A binding site made mostly of β-strands poses an awkward chemical problem. Much of its backbone is already hydrogen-bonded, and its exposed side chains can mix greasy, polar and charged groups within a small area. A binder has to cover the greasy ones without stranding the others away from water. Here that surface belonged to the cell shape determination protein CcmA from a Halobacteriovoraceae bacterium, and the binder was a nanobody.

Target sequence: MKESDFKSLNFTLLGKNSEYEGDLRISGDTVVNCRVKGTLTILDGAKLTLEREAFVEGSIYCQDIEIFGEVKGSISASGSMTVRASGRVSGIINAQNLSVYPGALLNIEGKAQDQTVS

Starting nanobody sequence: QVQLVESGGGLVQAGGSLRLSCAASGRTELIYAMGWFRQAPGKEREFVAAIERPGGRTYYADSVKGRFTISRDNAKNTVYLQMNSLKPEDTAVYYCAAGNFPRPVSIEENYQYWGQGTQVTVSS

Predicted structure:
Amino acid sequence: MKESDFKSLNFTLLGKNSEYEGDLRISGDTVVNCRVKGTLTILDGAKLTLEREAFVEGSIYCQDIEIFGEVKGSISASGSMTVRASGRVSGIINAQNLSVYPGALLNIEGKAQDQTVS
Amino acid sequence: QVQLVESGGGLVQAGGSLRLSCAASGRTELIYAMGWFRQAPGKEREFVAAIERPGGRTYYADSVKGRFTISRDNAKNTVYLQMNSLKPEDTAVYYCAAGNFPRPVSIEENYQYWGQGTQVTVSS
Repeated sequence: MKESDFKSLNFTLLGKNSEYEGDLRISGDTVVNCRVKGTLTILDGAKLTLEREAFVEGSIYCQDIEIFGEVKGSISASGSMTVRASGRVSGIINAQNLSVYPGALLNIEGKAQDQTVS
Repeated sequence: QVQLVESGGGLVQAGGSLRLSCAASGRTELIYAMGWFRQAPGKEREFVAAIERPGGRTYYADSVKGRFTISRDNAKNTVYLQMNSLKPEDTAVYYCAAGNFPRPVSIEENYQYWGQGTQVTVSS
């Protein structure tokens, strides 16, 4: 993350030189660029972004999520789930809308109402 | 995609105890929270208790706090409501509910799945 990103956004950043294990509950827009083992919960309808070095093993609960990194486990998104070209998702998902970019790898069982391939 | 089956209701004297169970099946990996609501005849359905999957945080309506305990067995995908010091006012149909999203647990509209209900009757 560049310094200007902090000035322009009110958000939580979990940077690449960290690891977390357990249950994380975060209010507000959140960017993860590290390893998380356990549960990641994004409250209040905020957006979750998993950057390229993110690796989440466990459960994700959120509204909107954009994935450049890797998830193994489950994702429960009440809104949009977007898997970018570098994104890797395996497990069980639930999303209202699913957008999958060319290059993304998904090995999932899930339900989405609207699916878009870009 | 989630089915909920309640059990454990019945008739009990005031001051007694009952334990309700709610077994979840299906896509249970997506469940964020499970809870109990109750509806007495002629009244609106009201929140009783809930438990979140992450961290196991519990929530109680003021009217049951200290008397009821919600707990869960993750291996069995089952939630329990231990009801102690029961009063006639606790008489109601008790419904188990499950929701997939991190929203306030005391609001029934945030729950996508519901059980059939189990009758609890507390005699004086």

All structures and binding outcomes were computational predictions, and none was measured. Residues are numbered sequentially along each chain, not by an antibody scheme. Every change was made in the binder, and each mutant was compared with the parent, the best design up to that point.

## Mutant 1: L30F/Y32H

In the binder's CDR1 loop, Leu30 lay against target Ser76, Ile92, Ile93 and Asn94, while Tyr32 rested on target Thr41 and Tyr61 and hydrogen-bonded to Arg25. With phenylalanine and histidine in their places, the mutant ranked far lower and was dropped.

It could not be placed reliably on the target. Phenylalanine may have crowded the leucine's space, or histidine may have been too polar for its neighbors, but the two effects could not be separated.

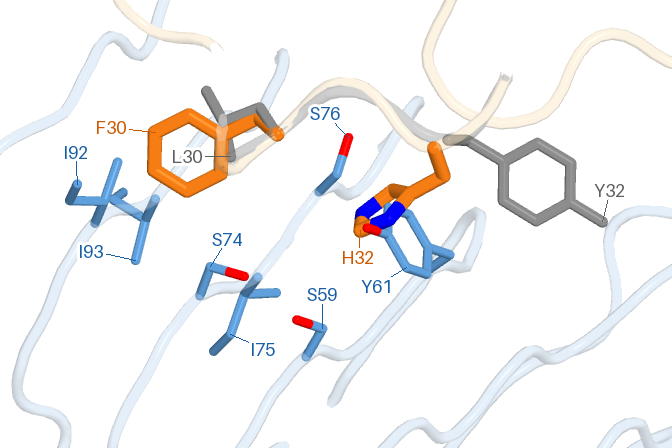
L30F/Y32H laid onto the parent's pose near target Tyr61, Ser76, Ile92 and Ile93, with old side chains gray, new ones orange and target residues blue. Only one of the repeated predictions is pictured each time, with dashes for its possible hydrogen bonds; the text follows the consensus of the predictions, so the two can differ.

## Mutant 2: R57Q

Binder Arg57, in CDR2, lay against target Arg25, bringing two positive charges close together. Replacing it with neutral glutamine gave a mutant predicted to bind more weakly, so the arginine stayed.

Gln57 made no lasting contact. Arginines can stack their flat guanidinium groups despite their like charges, and that packing may have been worth more than the repulsion cost.

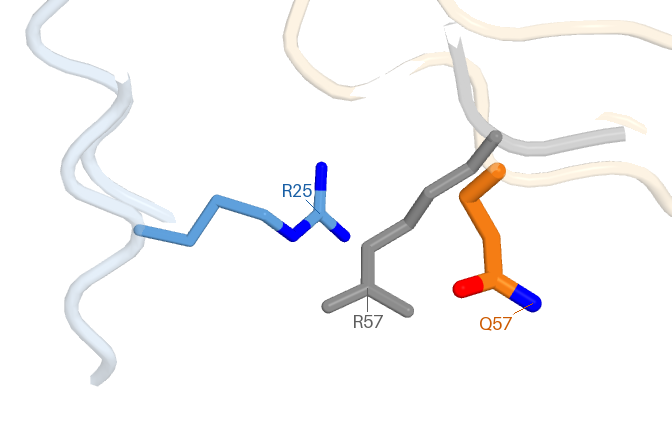
R57Q beside target Arg25.

## Mutant 3: E29M/I31V

Methionine replaced binder Glu29, which touched target Ile92, and valine replaced binder Ile31, whose backbone hydrogen-bonded to target Tyr61. This CDR1 pair was far inferior by the score and was discarded.

No dependable pose emerged. Valine has the same backbone groups as isoleucine, so any harm from it was probably indirect, perhaps through loop shape. The methionine could also have been responsible.

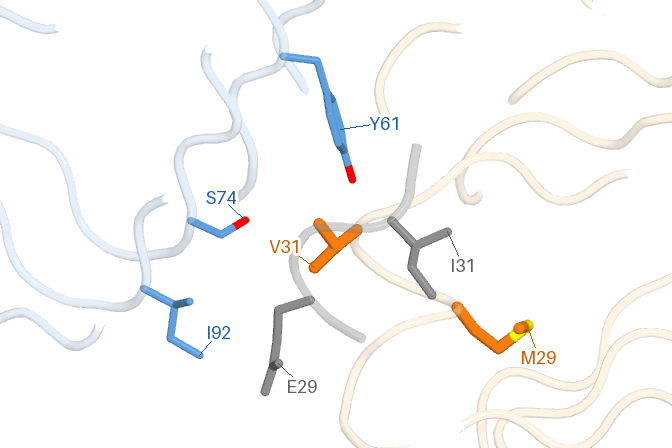
E29M/I31V laid onto the parent's pose, with target Tyr61, Ser74 and Ile92.

## Mutant 4: F101P

In CDR3, binder Phe101 covered target Ser76, Ala77 and Ser78. Proline at this position ranked far lower, and the parent was kept.

The binding arrangement became uncertain. Proline both removed a broad aromatic surface and restricted the backbone, and either could explain why this single change cost so much.

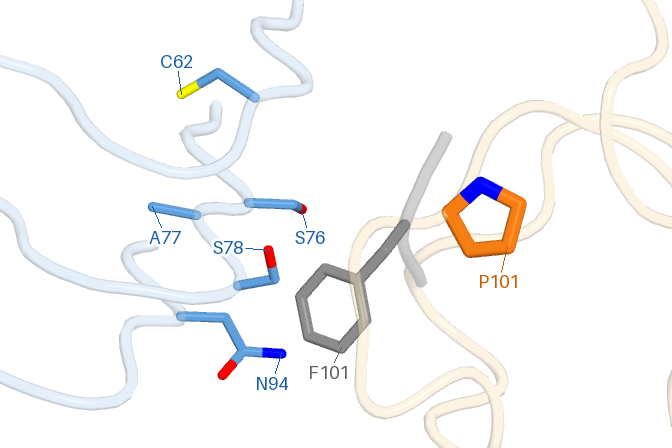
F101P with target Ser76, Ala77 and Ser78.

## Mutant 5: I31F/P102Q

Binder Ile31, with its backbone bond to target Tyr61, became phenylalanine, and binder Pro102, which sat against target Thr41 and Tyr61, became glutamine. Predicted binding was much weaker, and neither change was retained.

There was no trustworthy pose to inspect. Glutamine may have loosened CDR3 and put a polar group on the tyrosine ring, or the bulkier phenylalanine may have distorted CDR1.

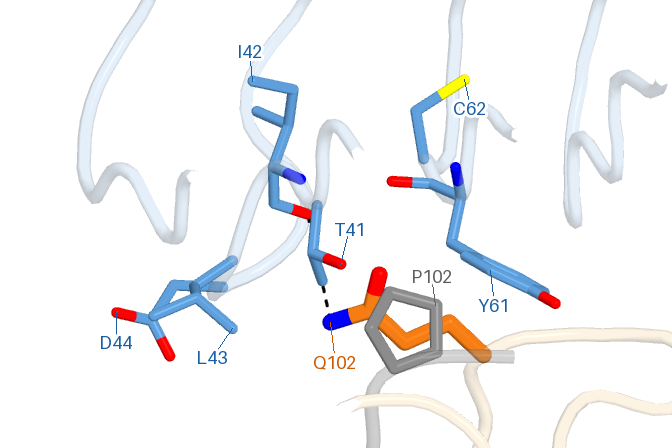
P102Q near target Thr41, Tyr61 and Cys62.

## Mutant 6: E29P

Binder Glu29, lying against target Ile92, was changed to proline. The mutant ranked higher and became the parent.

Pro29 kept the Ile92 contact and added a backbone hydrogen bond to target Ser74. Its nonpolar ring probably suited isoleucine better than a carboxylate did. Because proline has no amide hydrogen to donate, the new bond suggested that the stiffer loop presented a carbonyl at a useful angle.

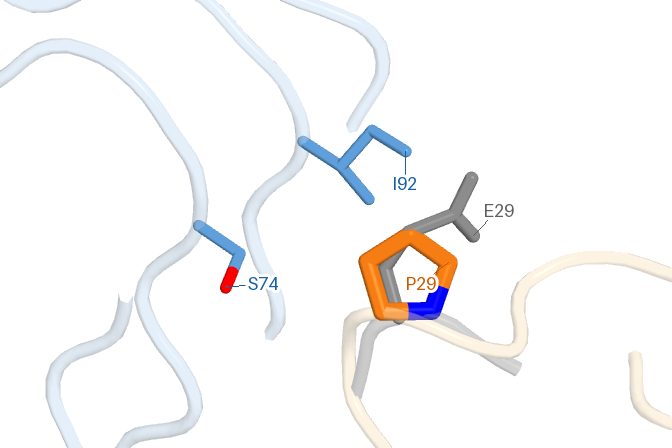
E29P with target Ser74 and Ile92.

## Mutant 7: Y32F/P54E

This mutant removed the hydroxyl from binder Tyr32, which bonded to target Arg25 and touched Thr41 and Tyr61. It also put glutamate in place of binder Pro54, a CDR2 residue resting on target Thr39 and Tyr61. It proved far inferior by the score and was set aside.

Phe32 touched only Tyr61 and Glu54 only Thr39, while binder Arg27 lost a hydrogen bond to the backbone of target Glu109. Trading a compact ring for a flexible, charged side chain may have shifted the interface, although this pair alone could not assign the blame.

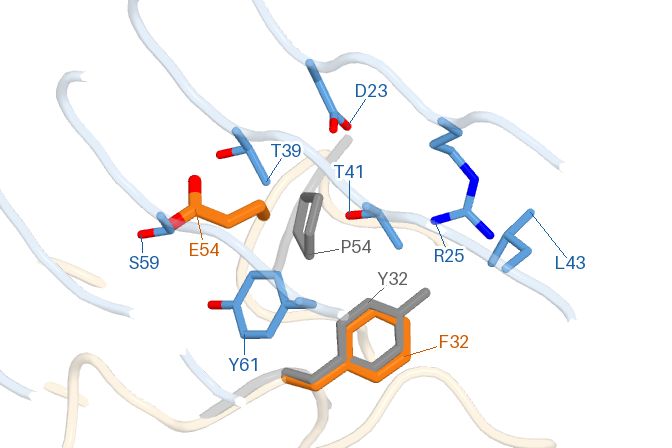
Y32F/P54E with target Arg25, Thr39, Thr41 and Tyr61.

## Mutant 8: R27Y/N100L

Binder Arg27, in CDR1, hydrogen-bonded to the backbones of target Ile93 and Glu109 and leaned on the latter. Binder Asn100, in CDR3, made a backbone bond to target Ser76. With tyrosine and leucine substituted, the design was predicted to bind more tightly, and both changes were carried forward.

Tyr27 lay across target Ile92, Glu109 and Gly110, and Leu100 met target Asn94. The old hydrogen bonds gave way to new backbone bonds elsewhere, from binder Pro29 to target Tyr61 and from binder Leu30 to target Ser76. The aromatic ring may have helped seat CDR1 against the strands, but the credit belonged to the pair.

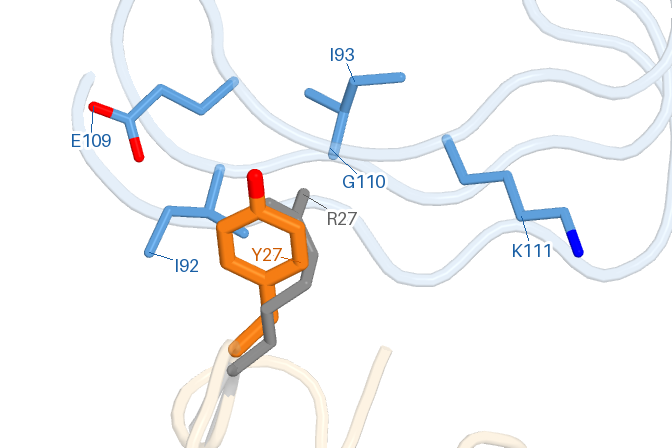
R27Y with target Ile92, Ile93, Glu109 and Gly110.

## Mutant 9: P29K/I31V

Binder Pro29 now touched target Ile92 and made backbone bonds to Tyr61 and Ser74, while binder Ile31 still bonded to Tyr61. Changing them to lysine and valine sent the ranking far lower, so the parent stood.

The complex could not be modelled with confidence. Losing proline's rigidity was a plausible cause, but I31V had now appeared in two poor mutants and was also suspect.

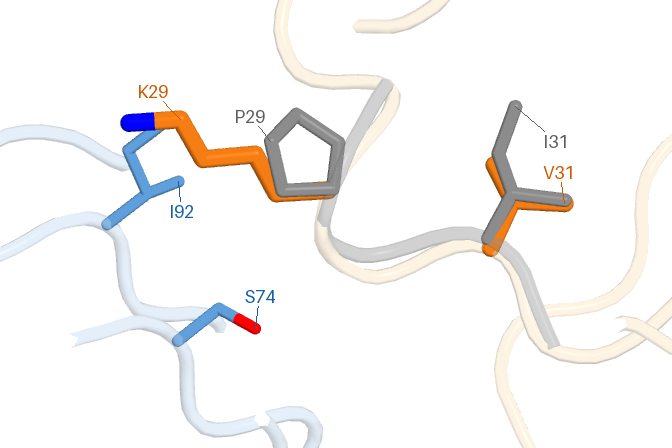
P29K/I31V laid onto the parent's pose near target Ser74 and Ile92.

## Mutant 10: Y27R/R53Q

Binder Tyr27, spread over target Ile92, Glu109 and Gly110, reverted to arginine. In CDR2, binder Arg53, which only grazed target Tyr61, became glutamine. The mutant was predicted to bind far more weakly and was not kept.

Arg27 found no stable partner, and Gln53 still only brushed Tyr61. Binder Pro29 lost its backbone bonds and its Ile92 contact, while binder Leu30 picked up target Tyr61, Ser74 and Ile75. CDR1 appeared to have slipped, consistent with Tyr27 acting as an anchor, though R53Q may have contributed.

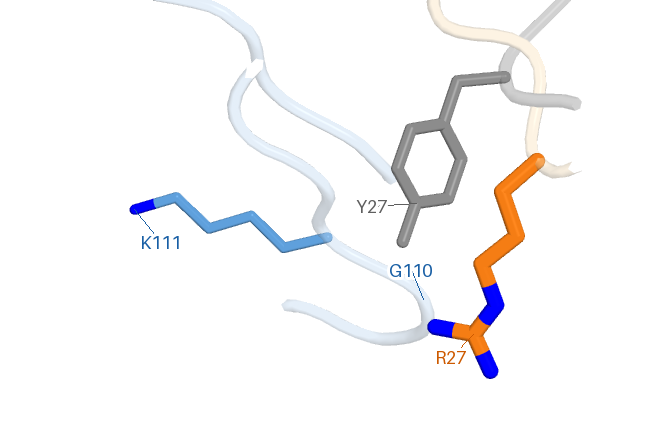
Y27R near target Gly110 and Lys111, with the parent laid onto the mutant's pose.

## Mutant 11: I107S

Binder Ile107, in CDR3, had no consistent contact with the target. Serine in its place was far inferior by the score, and isoleucine remained.

The mutant had no reliable pose, and direct contacts did not explain the loss. The isoleucine may have supported CDR3 by packing within the nanobody, which a small polar residue would do poorly.

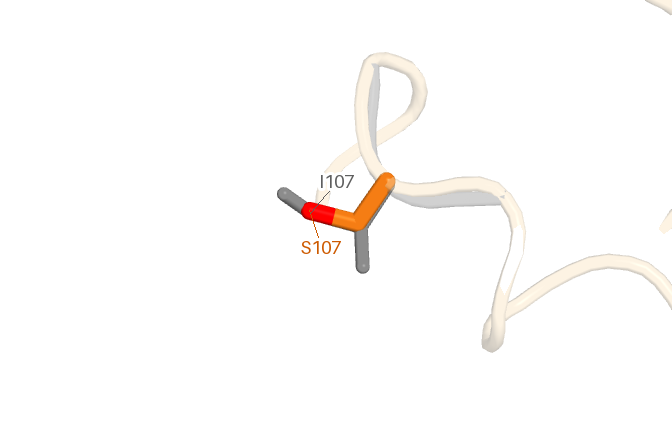
I107S laid onto the parent's pose, with no target residue close enough to draw.

## Mutant 12: Y32F/S106T

Binder Tyr32, still bonded to target Arg25 and resting on Thr41 and Tyr61, became phenylalanine. Binder Ser106, a CDR3 residue with no persistent target contact, became threonine. This combination ranked higher and became the parent.

Phe32 gave up the hydrogen bond but kept both packing partners. Thr106 stayed off the target, while binder Pro102 gained contact with target Cys62, perhaps through a small adjustment of CDR3. Neither change could be credited alone, but the hydroxyl was evidently dispensable here. That made P54E the likelier culprit in mutant 7, although the parents differed.

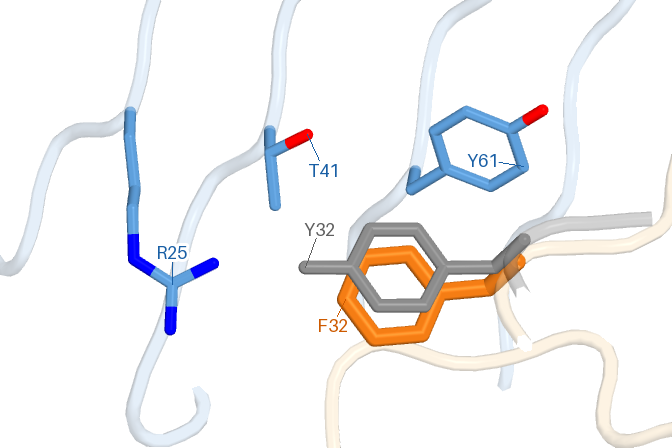
Y32F with target Arg25, Thr41 and Tyr61.

## Mutant 13: Q112R

Near the end of CDR3, binder Gln112 made no regular contact with the target. With arginine there, predicted binding was much weaker, and the change was rejected.

Arg112 just reached target Asn94, too faint a contact to explain so large a drop. The longer, charged side chain might have disturbed the base of the loop.

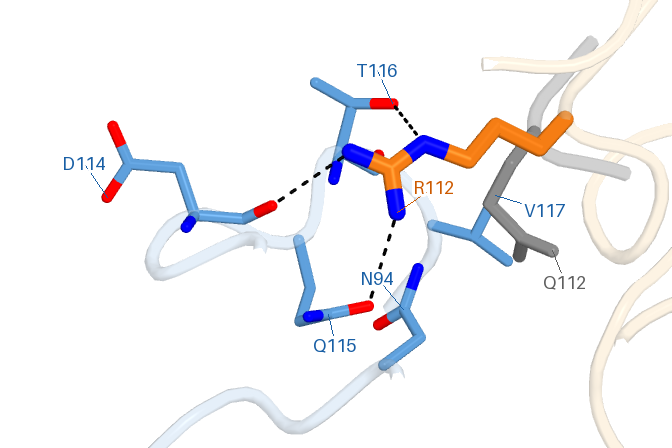
Q112R near target Asn94, Asp114 and Gln115.

## Mutant 14: E52I/Y59H

In CDR2, binder Glu52 formed a salt bridge with target Arg25, and binder Tyr59 lightly touched the same arginine. The mutant carrying isoleucine and histidine ranked lower, leaving the parent unchanged.

Neither new residue held a contact with the target. The lost salt bridge was the likeliest cause, since isoleucine could not offset the positive charge of Arg25, but Y59H was not tested separately.

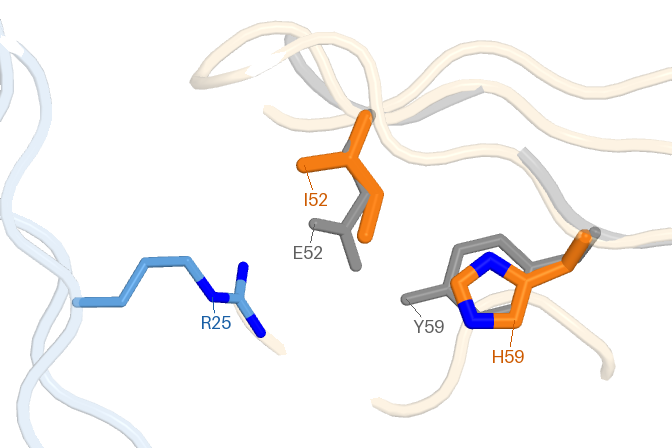
E52I/Y59H beside target Arg25.

## Mutant 15: R57E/L100T

Binder Arg57, lying against target Arg25, had its charge reversed with glutamate. Binder Leu100, by now only skimming target Tyr61, Ser76 and Asn94, became threonine. The result was inferior by the score, and neither change was adopted.

Glu57 scarcely reached Arg25 and formed no salt bridge, while Thr100 made a backbone bond to target Ser76. As with R57Q, a shorter side chain may have sacrificed useful packing, although the loss of leucine could also have mattered.

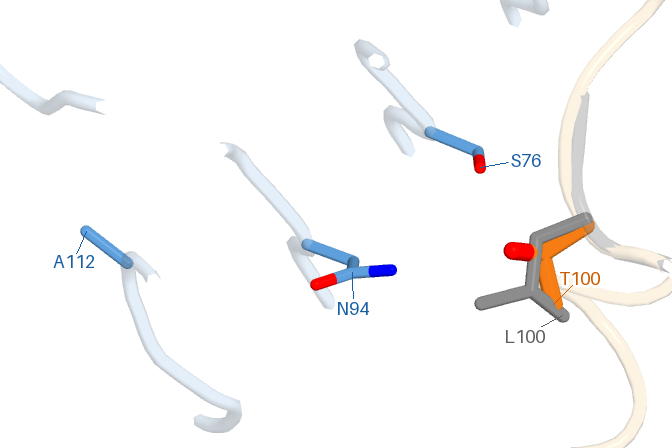
L100T with target Ser76, Asn94 and Ala112.

## The resulting design

The best design was mutant 12, which carried R27Y/E29P/Y32F/N100L/S106T. It ranked far higher than the starting nanobody, and its interface was predicted with confidence.

Final sequence: QVQLVESGGGLVQAGGSLRLSCAASGYTPLIFAMGWFRQAPGKEREFVAAIERPGGRTYYADSVKGRFTISRDNAKNTVYLQMNSLKPEDTAVYYCAAGLFPRPVTIEENYQYWGQGTQVTVSS

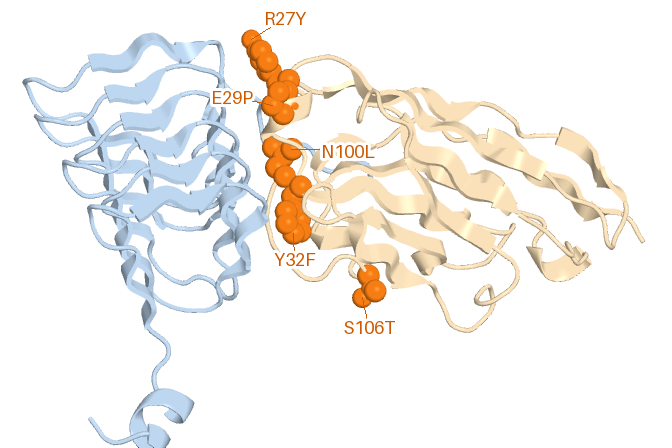
The final complex, with the target pale blue, the binder pale orange and side chains that differ from the start as orange spheres.

The predictions favored a largely nonpolar CDR1 fastened to the target's strands through its backbone. Binder Tyr27, Pro29 and Leu30 gathered around target Ile92, while the backbone of positions 29 to 31 bonded to target Tyr61, Ser74 and Ser76. Proline at 29 was the only gain shown by a single change. Binder position 32 was suited by a six-membered aromatic ring on target Thr41 and Tyr61, with the hydroxyl optional. Every mutant that replaced binder Ile31 ranked far lower, though always with a second change present.

In the other loops, the predictions favored aromatic Phe101 over target Ser76 to Ser78, and compact prolines at 54 and 102 against target Tyr61. Target Arg25 was best served by an acid at binder position 52 and an arginine at 57, with the backbone of binder Gly55 bonding to nearby target Asp23.

Changes to avoid, by these predictions, included replacing the interface prolines with flexible polar residues and removing Arg57 merely because it faced a like charge. Binder Ile107 and Gln112 were also better kept than changed to serine and arginine, since a residue with no direct hold on this target was not necessarily free to change.